The target is a HIT domain-containing protein from Verrucomicrobiota.

Target sequence: MTPVGAEPIAKRNIFVNAHFRIEPCASCPIPGYLIVSPRVPVSSLAELSPDAQSALGATLVAATRAIEAVVHPQRVYCALFAEETRSVHFHLFPRSEWLLFSYSRAHPEDTEISGPRLMDWARRTFRKPITGMHSDETFEKIRTRLTSSMIAG

Starting binder sequence: MSEEELRRKAKEFLEEFRGTPFLKSIYILDPNGDPVVIKKEQTLEEVLEKAKSDEDFRKALISFLKFLE

Backbone model:
């Protein structure tokens, strides 16, 4: 028997607007790593409704700003992967100094920053919440900022 | 973590950090999810002094040093 809903869906959704939901990345729960998904599933970016298309940029920007304000990463990578055949979703990956420092310790031979390589390594390495990184507190602060900024605008 | 252990681990971290040419600062998070920063130009004594005077910074530093183990 596989438990379904081990974490409540409400705890995973940080923000929902008319067209998108924003939630922590469950498979790599480092502080500030968000997934932005259309509420109506699509298998291609081109299949977004016109209204969802109009809302996409503002949604991604608001989420990025909230990550930056709370986590202070050096970069926020924005990536769309099609690894699941029927679900478009955007990764907002916080490339923080602690993460890059950790990578350089694990791979001292790698003297250049490669976004794809770093992101892949992080996702393979940090599959569970890291003790002492305070991801849950961080996600709550991001939720608060998104609620205040997007609804007001 | 004892004061002796904290000094040793912080010294090791700072030496590694200074050897990382593409980083100038590291933001870490305290127990409230608030950012604190360690800058490459800070000395070990400055970091340890801040850990004595700022409990949230101290907790963040200890958690980070344990993560690095």
């Amino acid at each position: 028997m596989t438990p379904v809903g081990a974490e409540p869906i409400a705890k995973r959704n940080i923000f929902v607007n008319a067209h998108f939901r924003i939630e922590p990345c469950a498979s790599c729960p480092i502080p500030g790593y968000l997934i932005v998904s259309p509420r109506v599933p699509v298998s291609s970016l081109a299949e977004l409704s016109p209204d969802a298309q109009s809302a996409l940029g503002a949604t991604l920007v608001a989420a990025t700003r909230a990550i930056e304000a709370v986590v202070h990463p050096q970069r926020v990578y924005c990536a769309l992967f099609a690894e699941e055949t029927r679900s478009v979703h955007f990764h907002l990956f916080p490339r923080s100094e602690w993460l890059l420092f950790s990578y350089s310790r694990a791979h001292p031979e790698d003297t250049e920053i490669s976004g794809p390589r770093l992101m892949d390594w992080a996702r393979r390495t940090f599959r569970k919440p890291i003790t002492g990184m305070h991801s849950d507190e961080t996600f709550e602060k991001i939720r608060t900022r998104l609620t205040s900024s997007m609804i007001a605008g | 973590m004892s004061e002796e252990e904290l000094r040793r681990k912080a010294k090791e971290f700072l030496e590694e950090f200074r050897g990382t040419p593409f980083l100038k600062s590291i933001y870490i998070l305290d127990p409230n999810g608030d950012p604190v920063v360690i800058k490459k130009e800070q000395t070990l004594e400055e970091v340890l002094e801040k850990a004595k005077s700022d409990e949230d910074f101290r907790k963040a530093l200890i958690s980070f040093l344990k993560f690095l183990e």

The structures and binding effects described here, however plausible, are computed predictions and have not been measured.

## L23F+F67M

The binder's loop residue L23 rests on target E97 and F101, while F67, in its third helix, sits against target W98, S102, F126, I130 and M133. Is L23F+F67M predicted to strengthen or weaken binding?

It is predicted to weaken it greatly, and no reliable bound structure emerges. Either mutation could spoil the hydrophobic fit, and their effects cannot be separated.

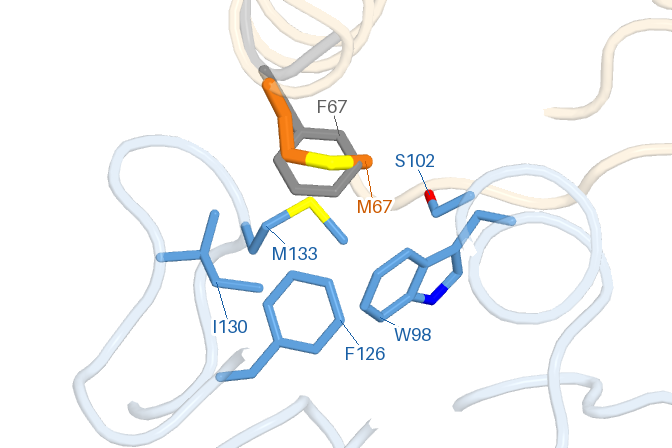
F67M near target W98, F126, I130 and M133, with the old side chain gray, the new one orange and target residues blue. Here and below, any dashes link polar atoms that lie close in one sampled model; the discussion ignores those that don't recur across predictions.

## F64S

F64, also in the binder's third helix, lies against target W98. Does F64S improve or worsen predicted binding?

It worsens it sharply, leaving the binder's placement uncertain. A small, polar serine probably cannot replace the ring's contact with tryptophan.

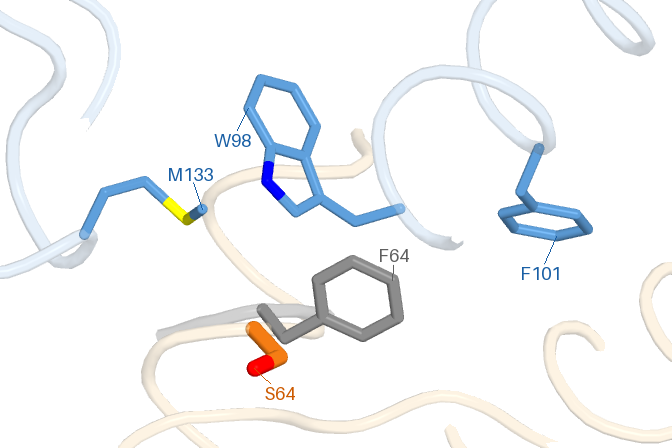
F64S beside target W98, F101 and M133.

## E16Q+P31T

E16, in the binder's first helix, touches target F101 and forms a salt bridge with R105. The binder's loop residue P31 meets target H134. Would E16Q+P31T bind any differently from the running best?

Yes, more weakly, by prediction. Q16 still touches F101 but only hydrogen-bonds to R105, and T31 still meets H134. Binder N32 and G33 gain backbone hydrogen bonds to target K141, while S25 loses its bond to target E97. The lost charge pair is a plausible cause, though P31T may contribute.

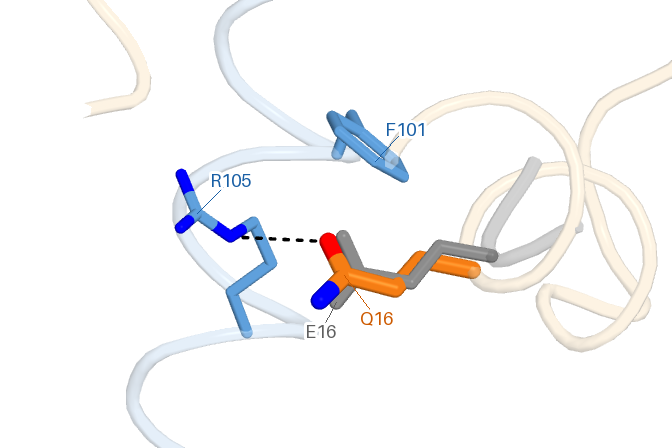
E16Q beside target F101 and R105.

## I26S

I26, in the binder's first strand, nestles against target E97, W98 and F101. What is the best estimate for binding with I26S?

It weakens greatly, by this estimate, and no dependable complex is found. Serine likely leaves a gap beside the target's aromatic rings.

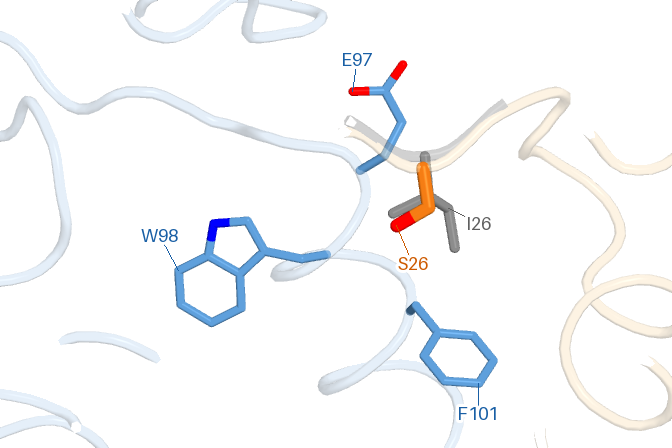
I26S with target E97, W98 and F101.

## E16W

Binder E16 lies on target F101 and pairs with R105. Is E16W predicted to strengthen or weaken binding?

It is predicted to weaken it greatly. Tryptophan touches both residues, and binder F64 gains contact with target M133, but the salt bridge is gone. Bulk seems a poor substitute for negative charge here.

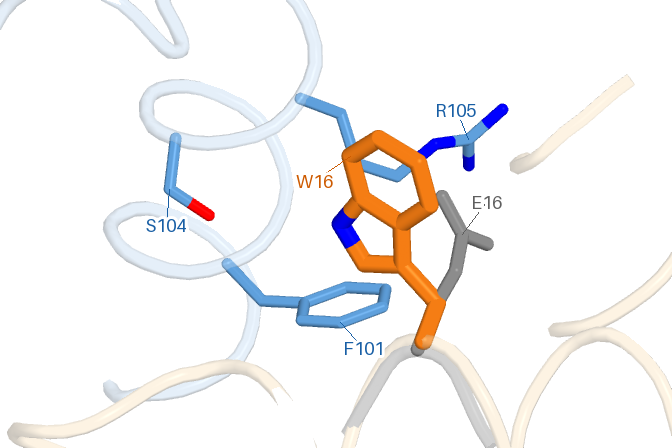
E16W near target F101, S104 and R105.

## T20A

The binder's loop residue T20 only grazes target F101 and S104. Does T20A improve or worsen predicted binding?

Neither; it looks neutral and is not kept. Alanine still brushes F101, and binder S25 loses its hydrogen bond to target E97. Neither that bond nor the threonine appears essential.

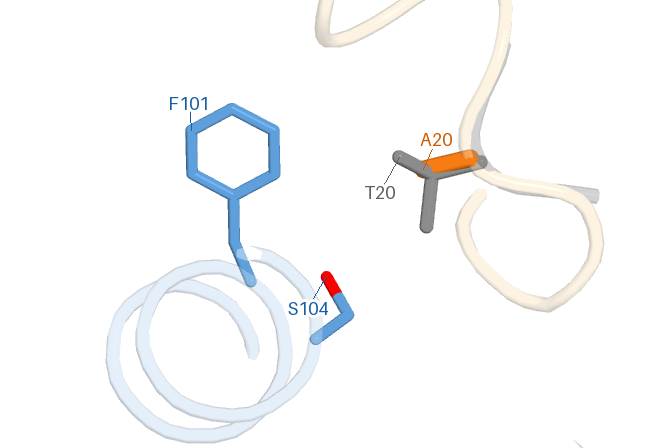
T20A beside target F101 and S104.

## F22Q+S25K

The binder's loop residue F22 leans on target L100, and S25, in the first strand, hydrogen-bonds to target E97. Would F22Q+S25K bind any differently from the running best?

Yes, more strongly, by prediction, and it becomes the running best. Q22 makes no lasting target contact, and K25 only skims E97. Binder D34 gains packing against target K141, while D30 loses a backbone hydrogen bond to target H134. Lysine may suit the nearby acid, but the contacts do not explain the gain or show which mutation supplies it.

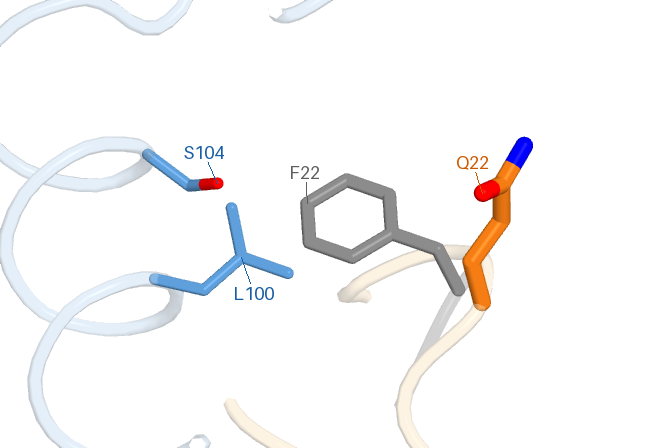
F22Q near target L100 and S104.

## L29A

L29, in the binder's first strand, sits against target P31 and T138. Is L29A estimated to strengthen, weaken or preserve binding?

It weakens it, by this estimate. Alanine just brushes target M133 and H134, and binder D34 stops packing against target K141. The side chain is probably too short to fill this site.

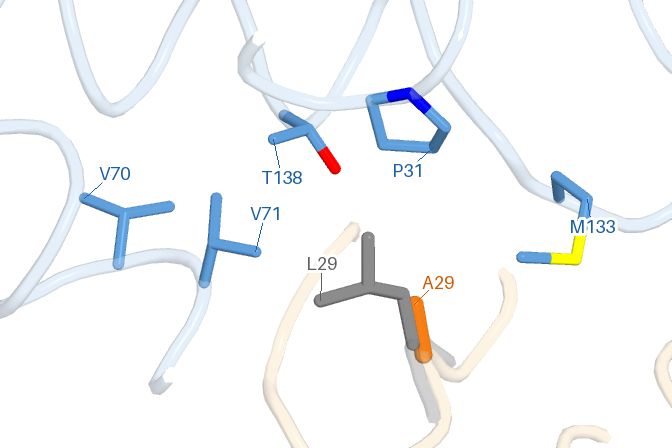
L29A among target P31, V70, V71, M133 and T138.

## F17I

F17, in the binder's first helix, makes only glancing contact with target F101. Is F17I predicted to strengthen or weaken binding?

It is predicted to weaken it. Isoleucine sits more fully against F101, but binder E16 loses its packing on target R105. The branched side chain may disturb how this helix sits.

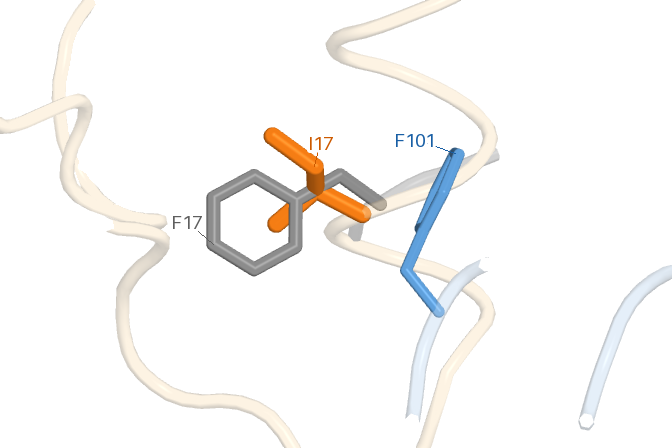
F17I beside target F101.

## E16I+P35Y

Binder E16 contacts target F101 and R105, and P35, in the second strand, rests on target H72. Does E16I+P35Y improve or worsen predicted binding?

It worsens it markedly. I16 keeps only F101, while Y35 spreads over target V70, V71 and H72. Binder L29 shifts from target P31 and T138 to M133 and H134, and the binder's own P31 leaves H134. Both the lost salt bridge and displacement by the tyrosine could matter.

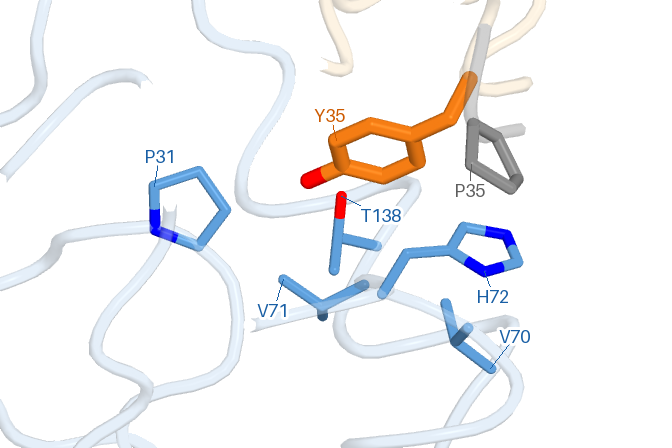
P35Y with target P31, V70, V71, H72 and T138.

## N32Y+F67V

The binder's loop residue N32 lightly touches target E137 and K141, while F67 fits against target W98, F126, I130 and M133. Would N32Y+F67V bind any differently from the running best?

Yes, far more weakly, by prediction. Y32 remains peripheral, V67 reaches only M133, and binder D34 loses its packing on K141. An underfilled hydrophobic site is the likelier cause, though F67V is not tested alone.

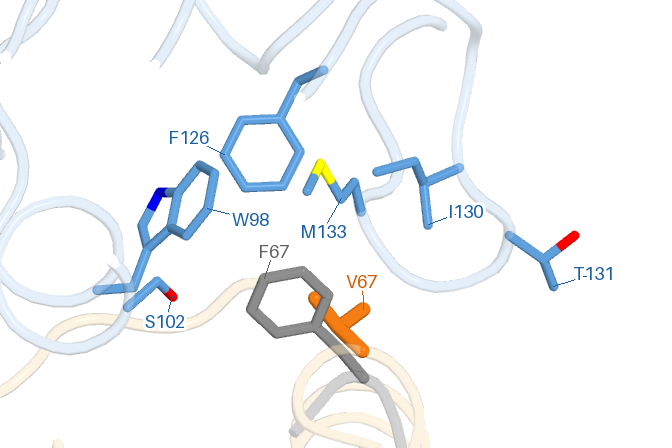
F67V near target W98, F126, I130 and M133.

## Y27F

Y27, in the binder's first strand, lies against target H72. What is the best estimate for binding with Y27F?

It weakens, by this estimate. The ring still meets H72, though binder D34 no longer packs against target K141. The hydroxyl may suit these polar surroundings, although the tyrosine shows no hydrogen bond to the target.

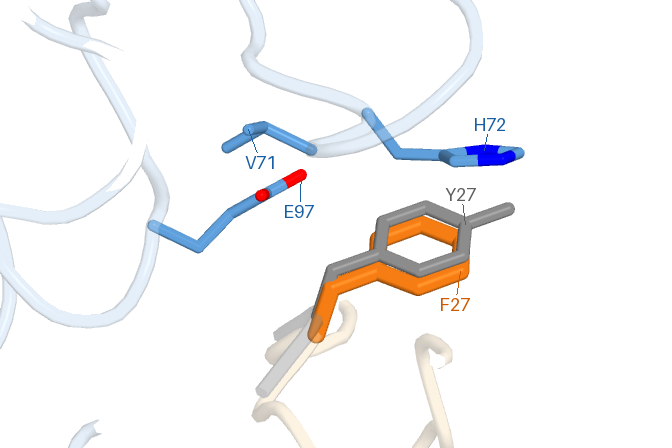
Y27F beside target V71, H72 and E97.

## L23K

In the running best, binder L23 touches target E97, L100 and F101. Is L23K predicted to strengthen or weaken binding?

It is predicted to weaken it greatly. Lysine abandons those residues for target Q74, probably because its charge is ill suited to the nonpolar surface of L100 and F101.

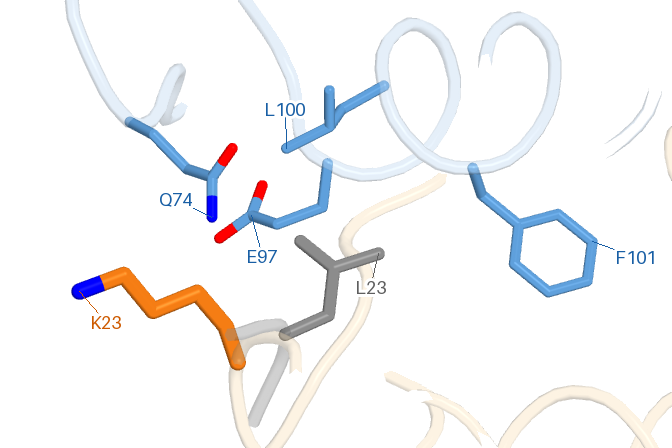
L23K among target Q74, E97, L100 and F101.

## P35A

Binder P35 rests on target H72. Does P35A improve or worsen predicted binding?

It improves it, and the mutation joins the running best. Alanine keeps the H72 contact, while binder D34 loses its packing on target K141. The contacts offer no explanation, but removing proline's backbone constraint may ease the strand.

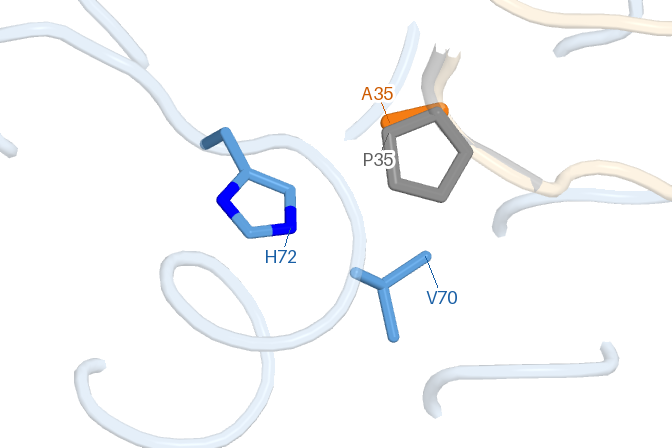
P35A near target V70 and H72.

## K25Y

In the running best, binder K25 now forms a salt bridge with target E97. Would K25Y bind any differently?

Yes, more weakly, by prediction. Tyrosine hardly reaches E97, which suggests that positive charge is useful beside this acid.

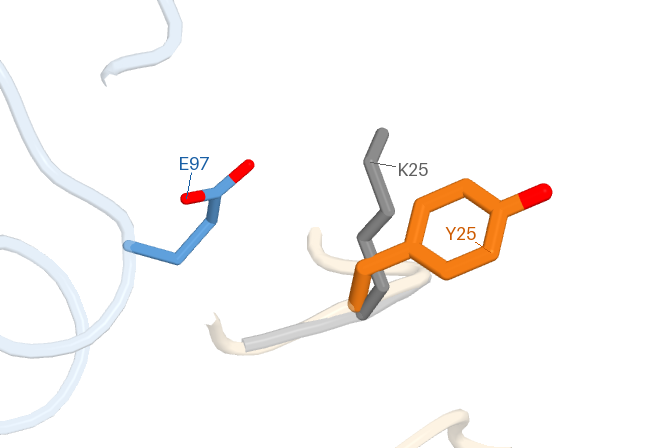
K25Y beside target E97.

## Y27I

Binder Y27 lays its ring against target H72. Is Y27I estimated to strengthen, weaken or preserve binding?

It weakens it, by this estimate. Isoleucine still touches H72, but as with phenylalanine, nonpolar contact alone seems insufficient.

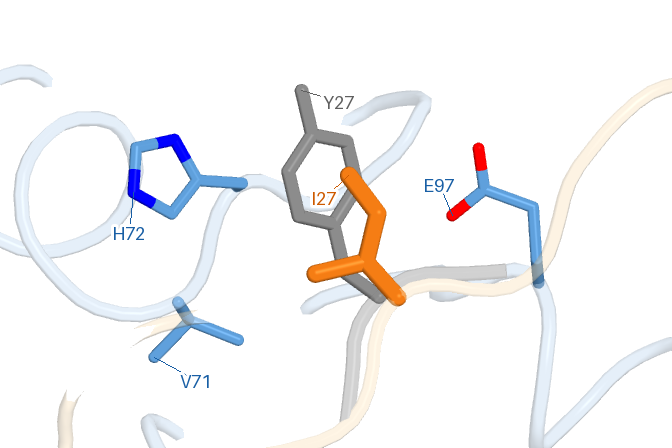
Y27I with target V71, H72 and E97.

## L29F

Binder L29 touches target P31 and T138. Is L29F predicted to strengthen or weaken binding?

It is predicted to strengthen it, and the candidate becomes the running best. Phenylalanine keeps both contacts and adds target V71, though binder A35 leaves target H72. The larger ring likely fills space that leucine only partly occupies and alanine leaves empty.

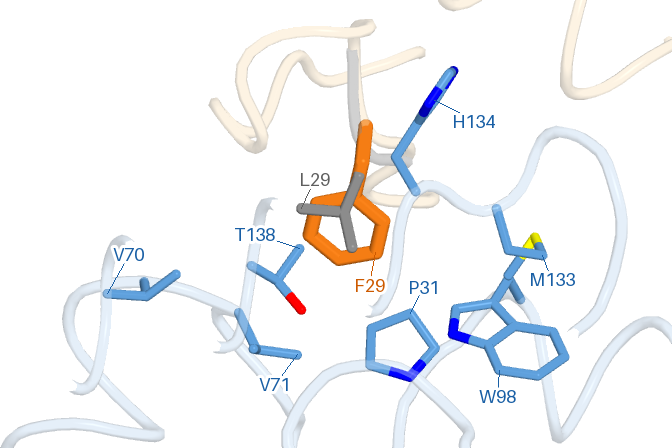
L29F among target P31, V71, M133 and T138.

## Y27H

Binder Y27 still sits on target H72. Does Y27H improve or worsen predicted binding?

Neither; it looks neutral, and tyrosine stays. Histidine keeps the H72 contact and adds backbone and side-chain hydrogen bonds with target E97. A ring with a polar group appears to be what this position prefers.

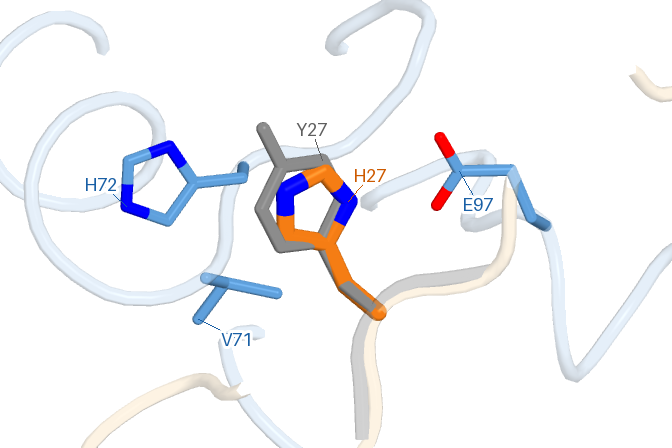
Y27H near target V71, H72 and E97.

## L23Y+Y27K

Binder L23 lies against target E97, L100 and F101, and Y27 against target H72. Would L23Y+Y27K bind any differently from the running best?

Yes, much more weakly, by prediction. Y23 touches E97 and L100 but trades packing on F101 for a hydrogen bond to its backbone. K27 keeps H72 and forms a salt bridge with E97, and binder Q22 reaches target I113. These additions may not repay the lost leucine fit or tyrosine ring, and neither mutation is isolated.

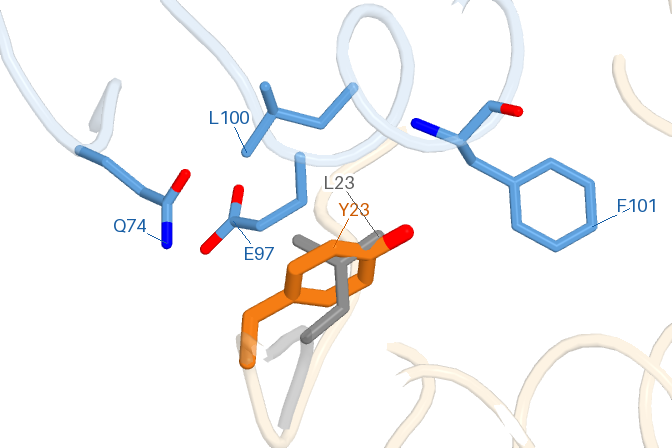
L23Y with target Q74, E97, L100 and F101.

## What the predictions favor

The best design overall carries F22Q+S25K+L29F+P35A. It is predicted to bind far better than the start, with a confidently modelled interface.

Final binder sequence: MSEEELRRKAKEFLEEFRGTPQLKKIYIFDPNGDAVVIKKEQTLEEVLEKAKSDEDFRKALISFLKFLE

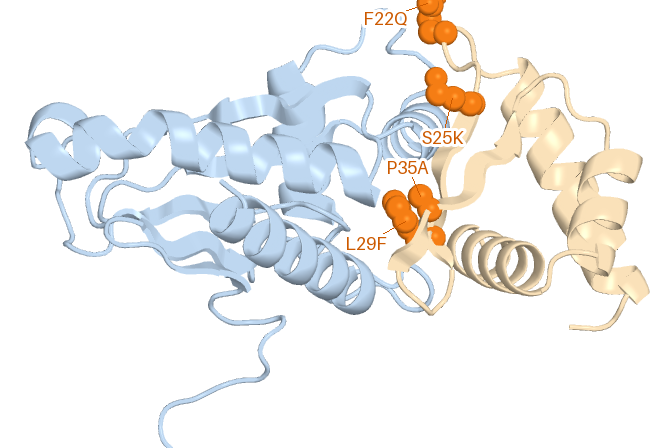
The final complex, with the target pale blue, the binder pale orange and side chains that differ from the start as orange spheres.

The predictions favor hydrophobic cover for target W98 and F101, supplied by binder F13, L23, I26, F64, F67 and L68, with F67 extending to target F126, I130 and M133. Binder position 29 prefers a large hydrophobic ring against target P31, V71 and T138, and position 27 a polar ring, tyrosine or histidine, against target H72.

Around this core, they favor an acid at binder position 16 facing target R105, and retain the salt bridge from binder D34 to target K141. Lysine does better than tyrosine at binder position 25, although its bridge to target E97 is not seen in the final model. Alanine suits position 35, and position 22 can do without its ring.

In the binder, the predictions argue against shrinking the hydrophobic side chains at 26, 29, 64 and probably 67, placing lysine at 23 or isoleucine at 17, removing the charge at 16, or making 27 wholly nonpolar.